Shaping a nanobody against a HicA family toxin

A tryptophan near the end of the target chain sits at the centre of this binding site, in a loop just past a helix. The target is a HicA family toxin from a type II toxin-antitoxin system of Methanomicrobiales. All structures and binding effects here, however plausible, are computed rather than measured.

Target sequence: MGTRKNRAIQRALLKKGFQQHNSKDIKLTLYHNGKKTRIVTWVSHGTKEISDKLIGIMAKQLKIEKSEFEDLVDCALSEQGLIDIYLDRWIQF

Starting nanobody: QLQLVESGGGLVQAGGSMRLSCAASRNIVGYSMGWHRQAPGKQRELVAKIYRSSPDYADSVKGRFTISRDNTKNTVYLQMNSLKVEDTAVYYCAALISRDGEPYWGQGTQVTVSS

Backbone model:
Amino acid sequence: MGTRKNRAIQRALLKKGFQQHNSKDIKLTLYHNGKKTRIVTWVSHGTKEISDKLIGIMAKQLKIEKSEFEDLVDCALSEQGLIDIYLDRWIQF
Amino acid sequence: QLQLVESGGGLVQAGGSMRLSCAASRNIVGYSMGWHRQAPGKQRELVAKIYRSSPDYADSVKGRFTISRDNTKNTVYLQMNSLKVEDTAVYYCAALISRDGEPYWGQGTQVTVSS
């Protein structure tokens, strides 16, 4: 499982409270309880698949482990589960 | 708006014990509660935190400090044992909740450990 479809990642994050802003790259910002957070990740427009290395970079941008990012995309980790990680680890968002 | 007030600081000899309290102005259920400290000339650092019933500690204080909370009293405690001179700092109570994402801070209480 070295790569994932870019659109699948985008769709999964949009279900988890992220909002998309299109420009040179696609910016995905987490909103929670209607409030914009500082949690942001990026994907390229022209890439159909996201490499395992880029998945790791996106996880770091979300301030979580790569396995937790994969769980988020696979719907094993909920939006509230992500927020709980931040609260449990004292991560400002 | 949540207000936090620390108490219990003061002067203590190395090897001694001290208990800090943090009284919250409202219900703290759902908050991640933490104790930070700032020594002169240093950056503020997280010392201990507790979310629900799961505490965690900075390596420098593991085994010596215990964080606890009493949600019925809206109070968080930091029990500090085997105190060292390097524990000298202003200790701040802090709170984080999903609604805000930014911490609420108390005003701090001075802890001075003398040799």

Numbering is sequential along each chain, with no antibody scheme. The nanobody surrounds that tryptophan, target Trp90, with Ser32 in CDR1, framework His36 and Leu46, Lys49 in CDR2, and Ala94 and Leu96 in CDR3. Each mutant carries replacements in the current lead, initially this starting nanobody.

What does I97L+R99Y do in CDR3? Prediction: affinity is essentially unchanged. Leucine grazes target Leu87 and Phe93 just as isoleucine does. Tyrosine rests against target Asn33, which arginine only brushes, but the pair brings no net benefit and is not kept.

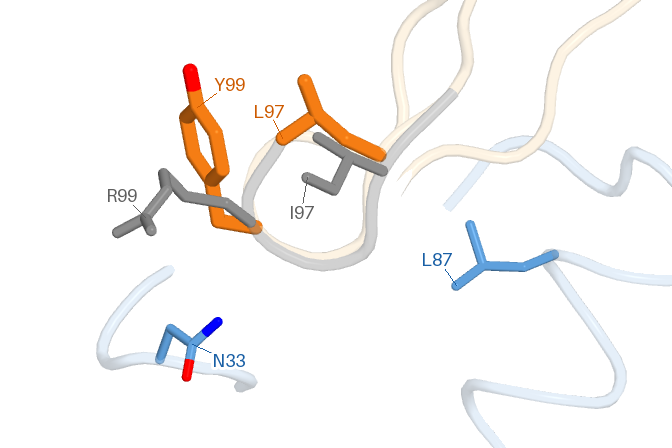
I97L+R99Y near target Asn33 and Leu87, with old side chains gray, new ones orange and target residues blue. These views use one predicted model apiece and draw its polar contacts as dashes; the description keeps to bonds found in a majority of the models.

How does Y51L+R52L fare in CDR2? Prediction: a large loss of predicted affinity. Binder Tyr51 hydrogen-bonds to target Asp84, and binder Arg52 forms a salt bridge with it. Leucines can do neither, a likely explanation, although the mutant cannot be placed reliably.

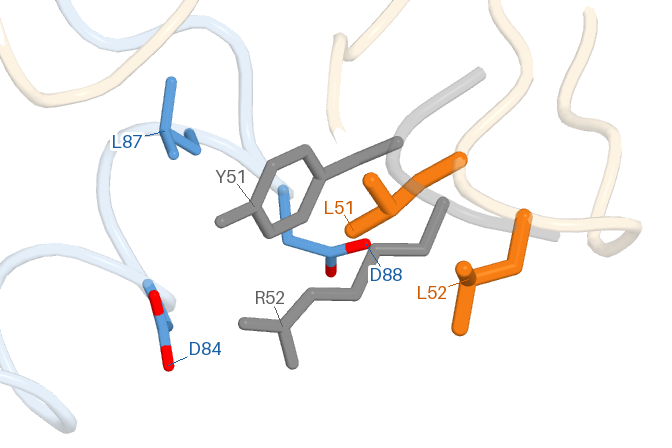
Y51L+R52L beside target Asp84, Leu87 and Asp88.

What about K49D+R52N+A94D+D100N? Prediction: the set is expected to destabilize the complex greatly. No dependable structure emerges. The asparagines remove charges that pair with target Asp84 and Lys35, while the aspartates put acids beside target Trp90, where burying them is probably costly.

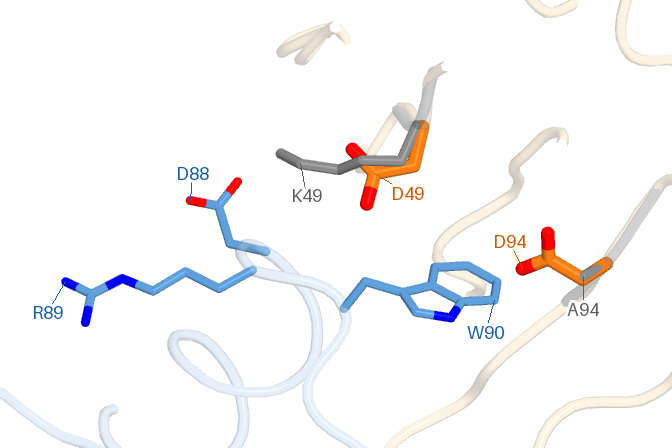
K49D+A94D overlaid on the earlier pose, by target Asp88, Arg89 and Trp90.

What follows from S54T+S98T? Prediction: modelled affinity falls. Binder Ser54 in CDR2 skims target Asp88, and binder Ser98 in CDR3 skims a patch including target His32 and Leu87. Threonine's extra methyl may crowd either spot, but the new arrangement is uncertain.

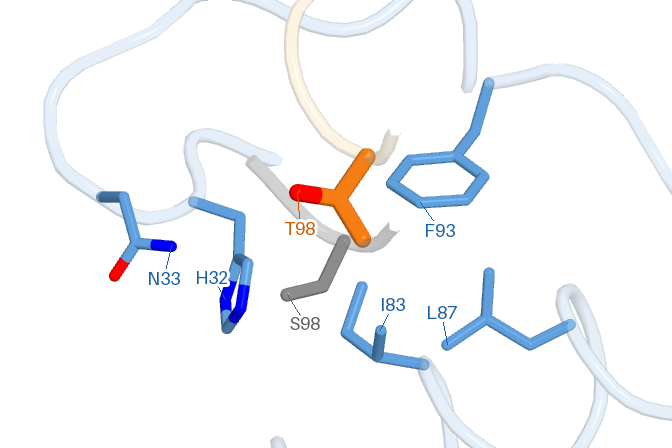
S98T on the earlier pose, among target His32, Asn33, Ile83, Leu87 and Phe93.

Where does V29A+S32A+S53T+I97L land? Prediction: affinity stays about level, and the current lead stands. Binder positions 29 and 53 make no lasting target contact. Binder Ala32 gives up serine's hydrogen bond to the target Leu87 backbone but still lies against Leu87 and Trp90. The salt bridge from binder Asp100 to target Lys35 also goes, so neither bond looks essential.

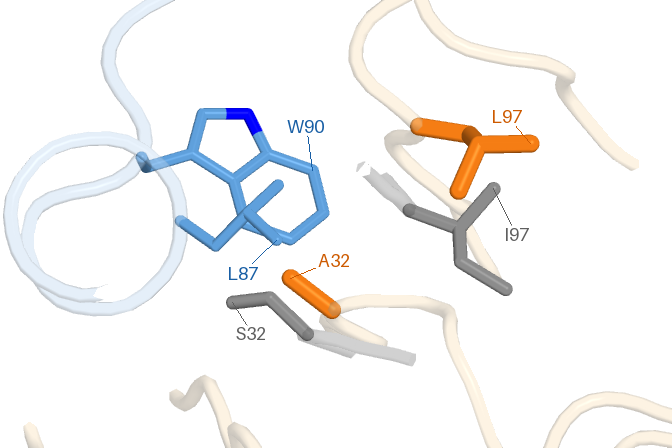
S32A+I97L with target Leu87 and Trp90.

How does CDR3 respond to A94P+A95D+S98T+R99E? Prediction: computed affinity decreases sharply. Both original alanines lie by target Trp90, the second only glancingly. Proline could distort the backbone there and aspartate could bury a charge, though there is no trustworthy pose to check.

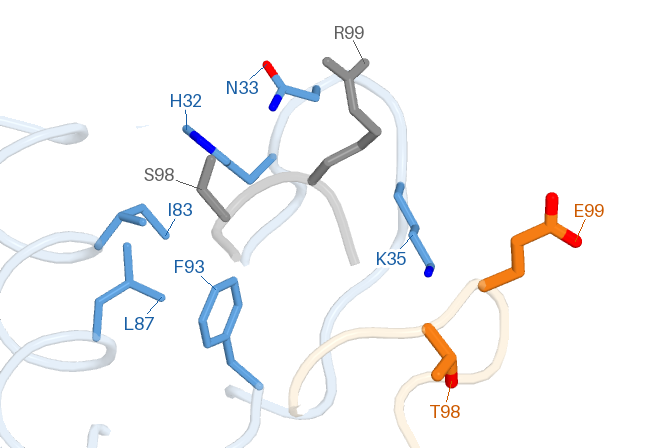
S98T+R99E on the earlier pose, near target His32, Asn33, Lys35 and Leu87.

What happens with A95E+D100F? Prediction: a large predicted loss. Binder Asp100 holds target Lys35 through a salt bridge and a backbone hydrogen bond. Phenylalanine cannot pair with that charge, and glutamate brings an acid near target Trp90. With the binding geometry unresolved, either could be responsible.

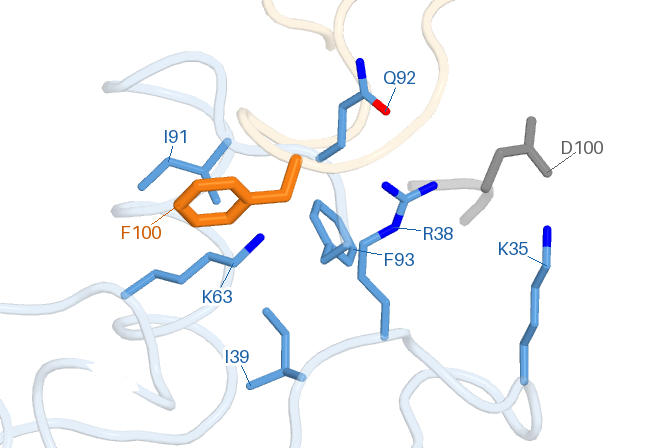
D100F on the earlier pose, with target residues including Lys35, Arg38 and Phe93.

What comes of K49R+Y51W+A94I+S98M? Prediction: modelled affinity falls steeply. Every replacement is larger, and the original binder residues at 49, 51 and 94 already press against the target between Asp84 and Trp90. Overcrowding is plausible, but the new contacts cannot be assigned.

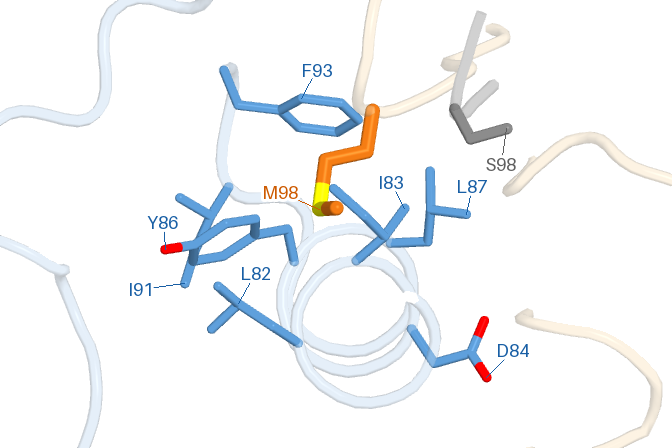
S98M on the earlier pose, with target residues including Ile83, Tyr86, Leu87 and Phe93.

And M33L+G101A? Prediction: the pair is expected to destabilize the complex. Binder Met33 in CDR1 hardly reaches target Trp90, whereas binder Gly101 in CDR3 shares a backbone hydrogen bond with target Phe93. Glycine's flexibility may suit that pairing, though the mutant's position is too uncertain to tell.

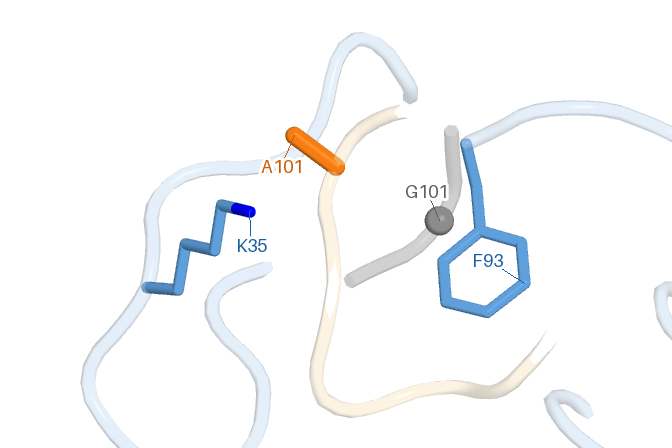
G101A on the earlier pose, beside target Lys35 and Phe93.

What is the effect of Y51N+A94F+I97W+P103V? Prediction: a large loss in computed affinity. No convincing pose is found. Asparagine probably cannot cover the target helix as binder Tyr51 does, and phenylalanine may not fit alanine's place against target Trp90. The four effects cannot be separated.

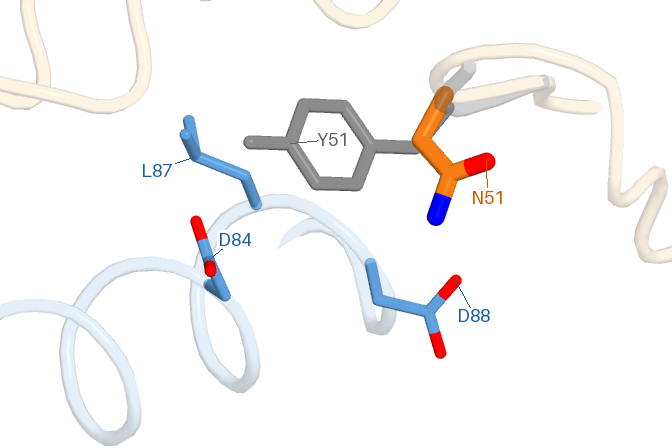
Y51N on the earlier pose, facing target Asp84, Leu87 and Asp88.

How does K49D+L96V+D100W+G101V compare? Prediction: expected affinity decreases greatly. Binder Lys49 donates a hydrogen bond to the backbone of target Asp88, whose side chain might repel an aspartate. The other replacements alter residues touching target Leu87, Trp90, Lys35 and Phe93, and the resulting interface is undefined.

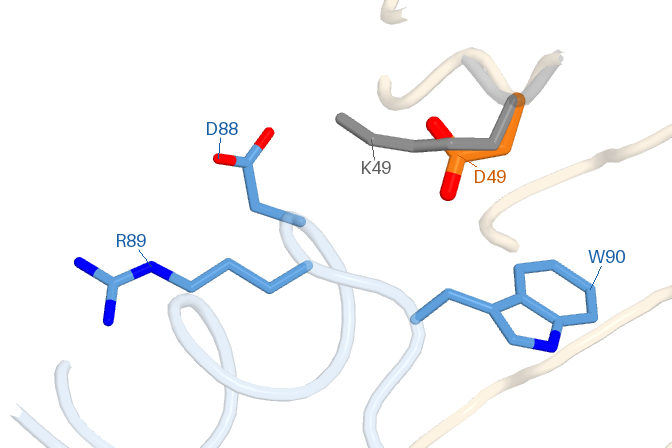
K49D on the earlier pose, next to target Asp88, Arg89 and Trp90.

What does R99S+P103V do in CDR3? Prediction: a large predicted gain, making this the current lead. Binder Pro103 lies against target Gln92, while valine reaches both Gln92 and Trp90, adding nonpolar contact with the ring. Serine removes a positive charge near target Lys35, which may also help. Binder Leu96 now meets target Gln92 and binder Ser98 meets target Leu87, although binder Asp100 loses its salt bridge. Neither replacement is tested alone.

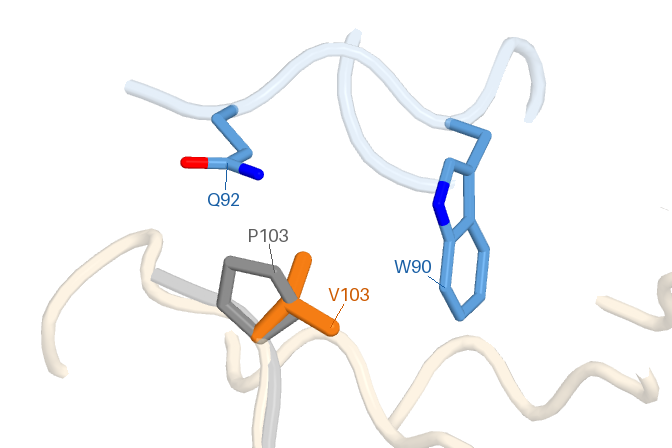
P103V with target Trp90 and Gln92.

What about adding K49H+R52K+S99E+G101H? Prediction: modelled affinity decreases. The two CDR2 replacements preserve their contacts, binder Glu99 hydrogen-bonds to target Asn33, and binder His101 reaches target Lys35, Lys36 and Thr37. However, binder Val103 leaves target Trp90 and binder Ser98 shifts from target Leu87 to Phe93. The lost packing may outweigh the added polar bonds.

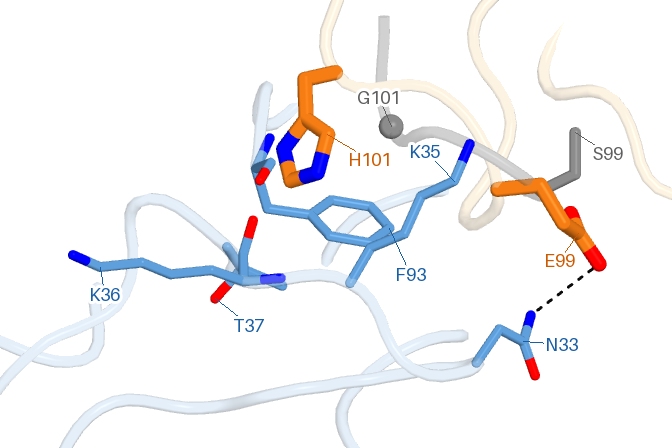
S99E+G101H near target Asn33, Lys35, Lys36, Thr37 and Phe93, with the old binder overlaid on the new pose.

How does S54Y+I97V+S98N+V103W fare? Prediction: it is expected to destabilize the complex severely. Binder Trp103 retains valine's partners, and binder Asn98 adds a backbone hydrogen bond to target His32. Binder Lys49 and Leu96 lose their packing with target Arg89 and Gln92, respectively. These modest shifts do not readily explain so large an effect.

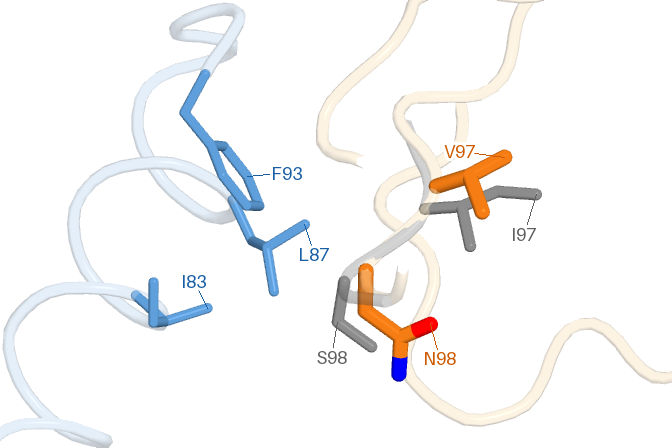
I97V+S98N near target Ile83, Leu87 and Phe93.

What follows from Y51F+G101Y? Prediction: computed affinity falls sharply. Binder Phe51 still covers the helix but lacks the hydroxyl that bonds to target Asp84. Binder Tyr101 leans on target Arg38 and Phe93, trading the backbone bond with Phe93 for one with Gln92. Binder Glu102 loses its salt bridge to target Arg38, and binder Val103 slips off target Trp90. Either replacement could be at fault.

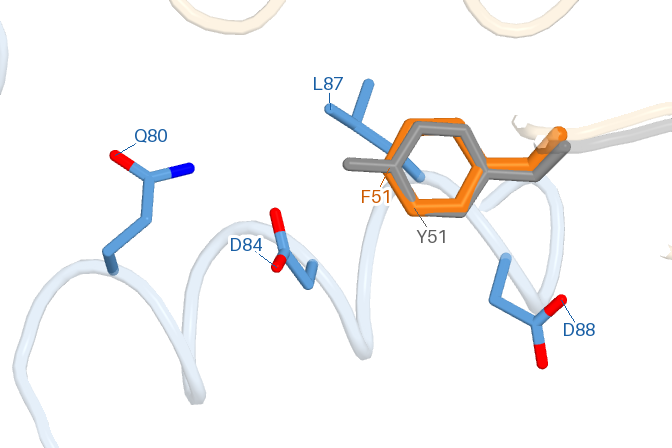
Y51F beside target Gln80, Asp84, Leu87 and Asp88.

Where does Y31D+S32A+M33L+S98A land? Prediction: modelled affinity rises, and this becomes the current lead. Binder Ala98 stays against target Leu87, while the binder backbone at 98 and 99 gains hydrogen bonds to target His32 and Asn33, perhaps seating CDR3 better. In CDR1, Asp31 makes no steady contact, Ala32 sheds a hydrogen bond but keeps its packing, and Leu33 still only grazes target Trp90. Tolerance of M33L here points to G101A in their earlier shared loss.

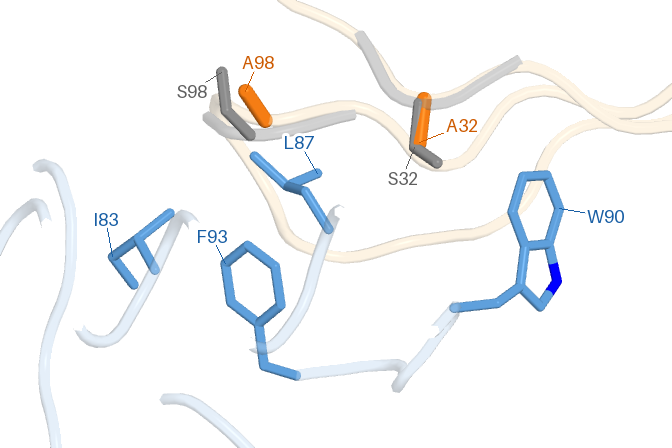
S32A+S98A with target Ile83, Leu87, Trp90 and Phe93.

The best design overall is Y31D+S32A+M33L+S98A+R99S+P103V, a large predicted gain over the start, with a confidently modelled interface.

Final sequence: QLQLVESGGGLVQAGGSMRLSCAASRNIVGDALGWHRQAPGKQRELVAKIYRSSPDYADSVKGRFTISRDNTKNTVYLQMNSLKVEDTAVYYCAALIASDGEVYWGQGTQVTVSS

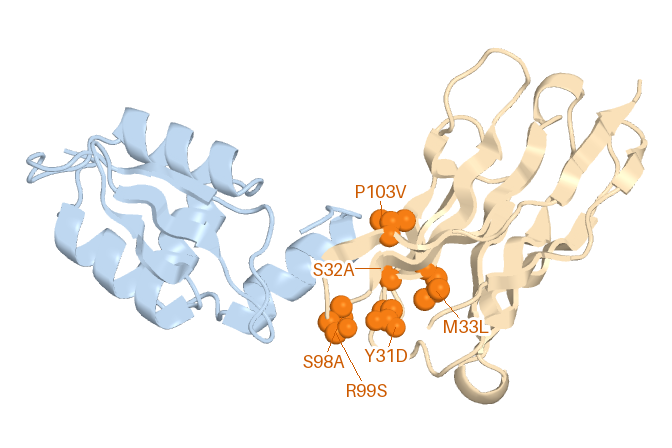
The final complex, with the target pale blue, the binder pale orange and side chains that differ from the start as orange spheres.

What does this target want? Every mutant combines replacements, so preferences at single positions are inferences. The predictions favor a snug, largely nonpolar enclosure for target Trp90, built from binder Ala32, His36, Leu46, Ala94, Leu96 and Val103. Along the helix, they favor binder Tyr51, hydroxyl included, and a positive charge at 52 for target Asp84, with binder Lys49 bonding to the target Asp88 backbone.

In CDR3, they favor small residues at 98 and 99, aspartate at 100 and glycine at 101, whose backbones bond to target His32, Asn33, Lys35 and Phe93. Binder Glu102 supplies the negative charge for target Lys35 and Arg38. The changes to avoid, each seen only in predicted losses, are acids at binder positions 49, 94 or 95, anything larger than alanine at 94 or serine at 98, and replacement of Tyr51, Asp100 or Gly101.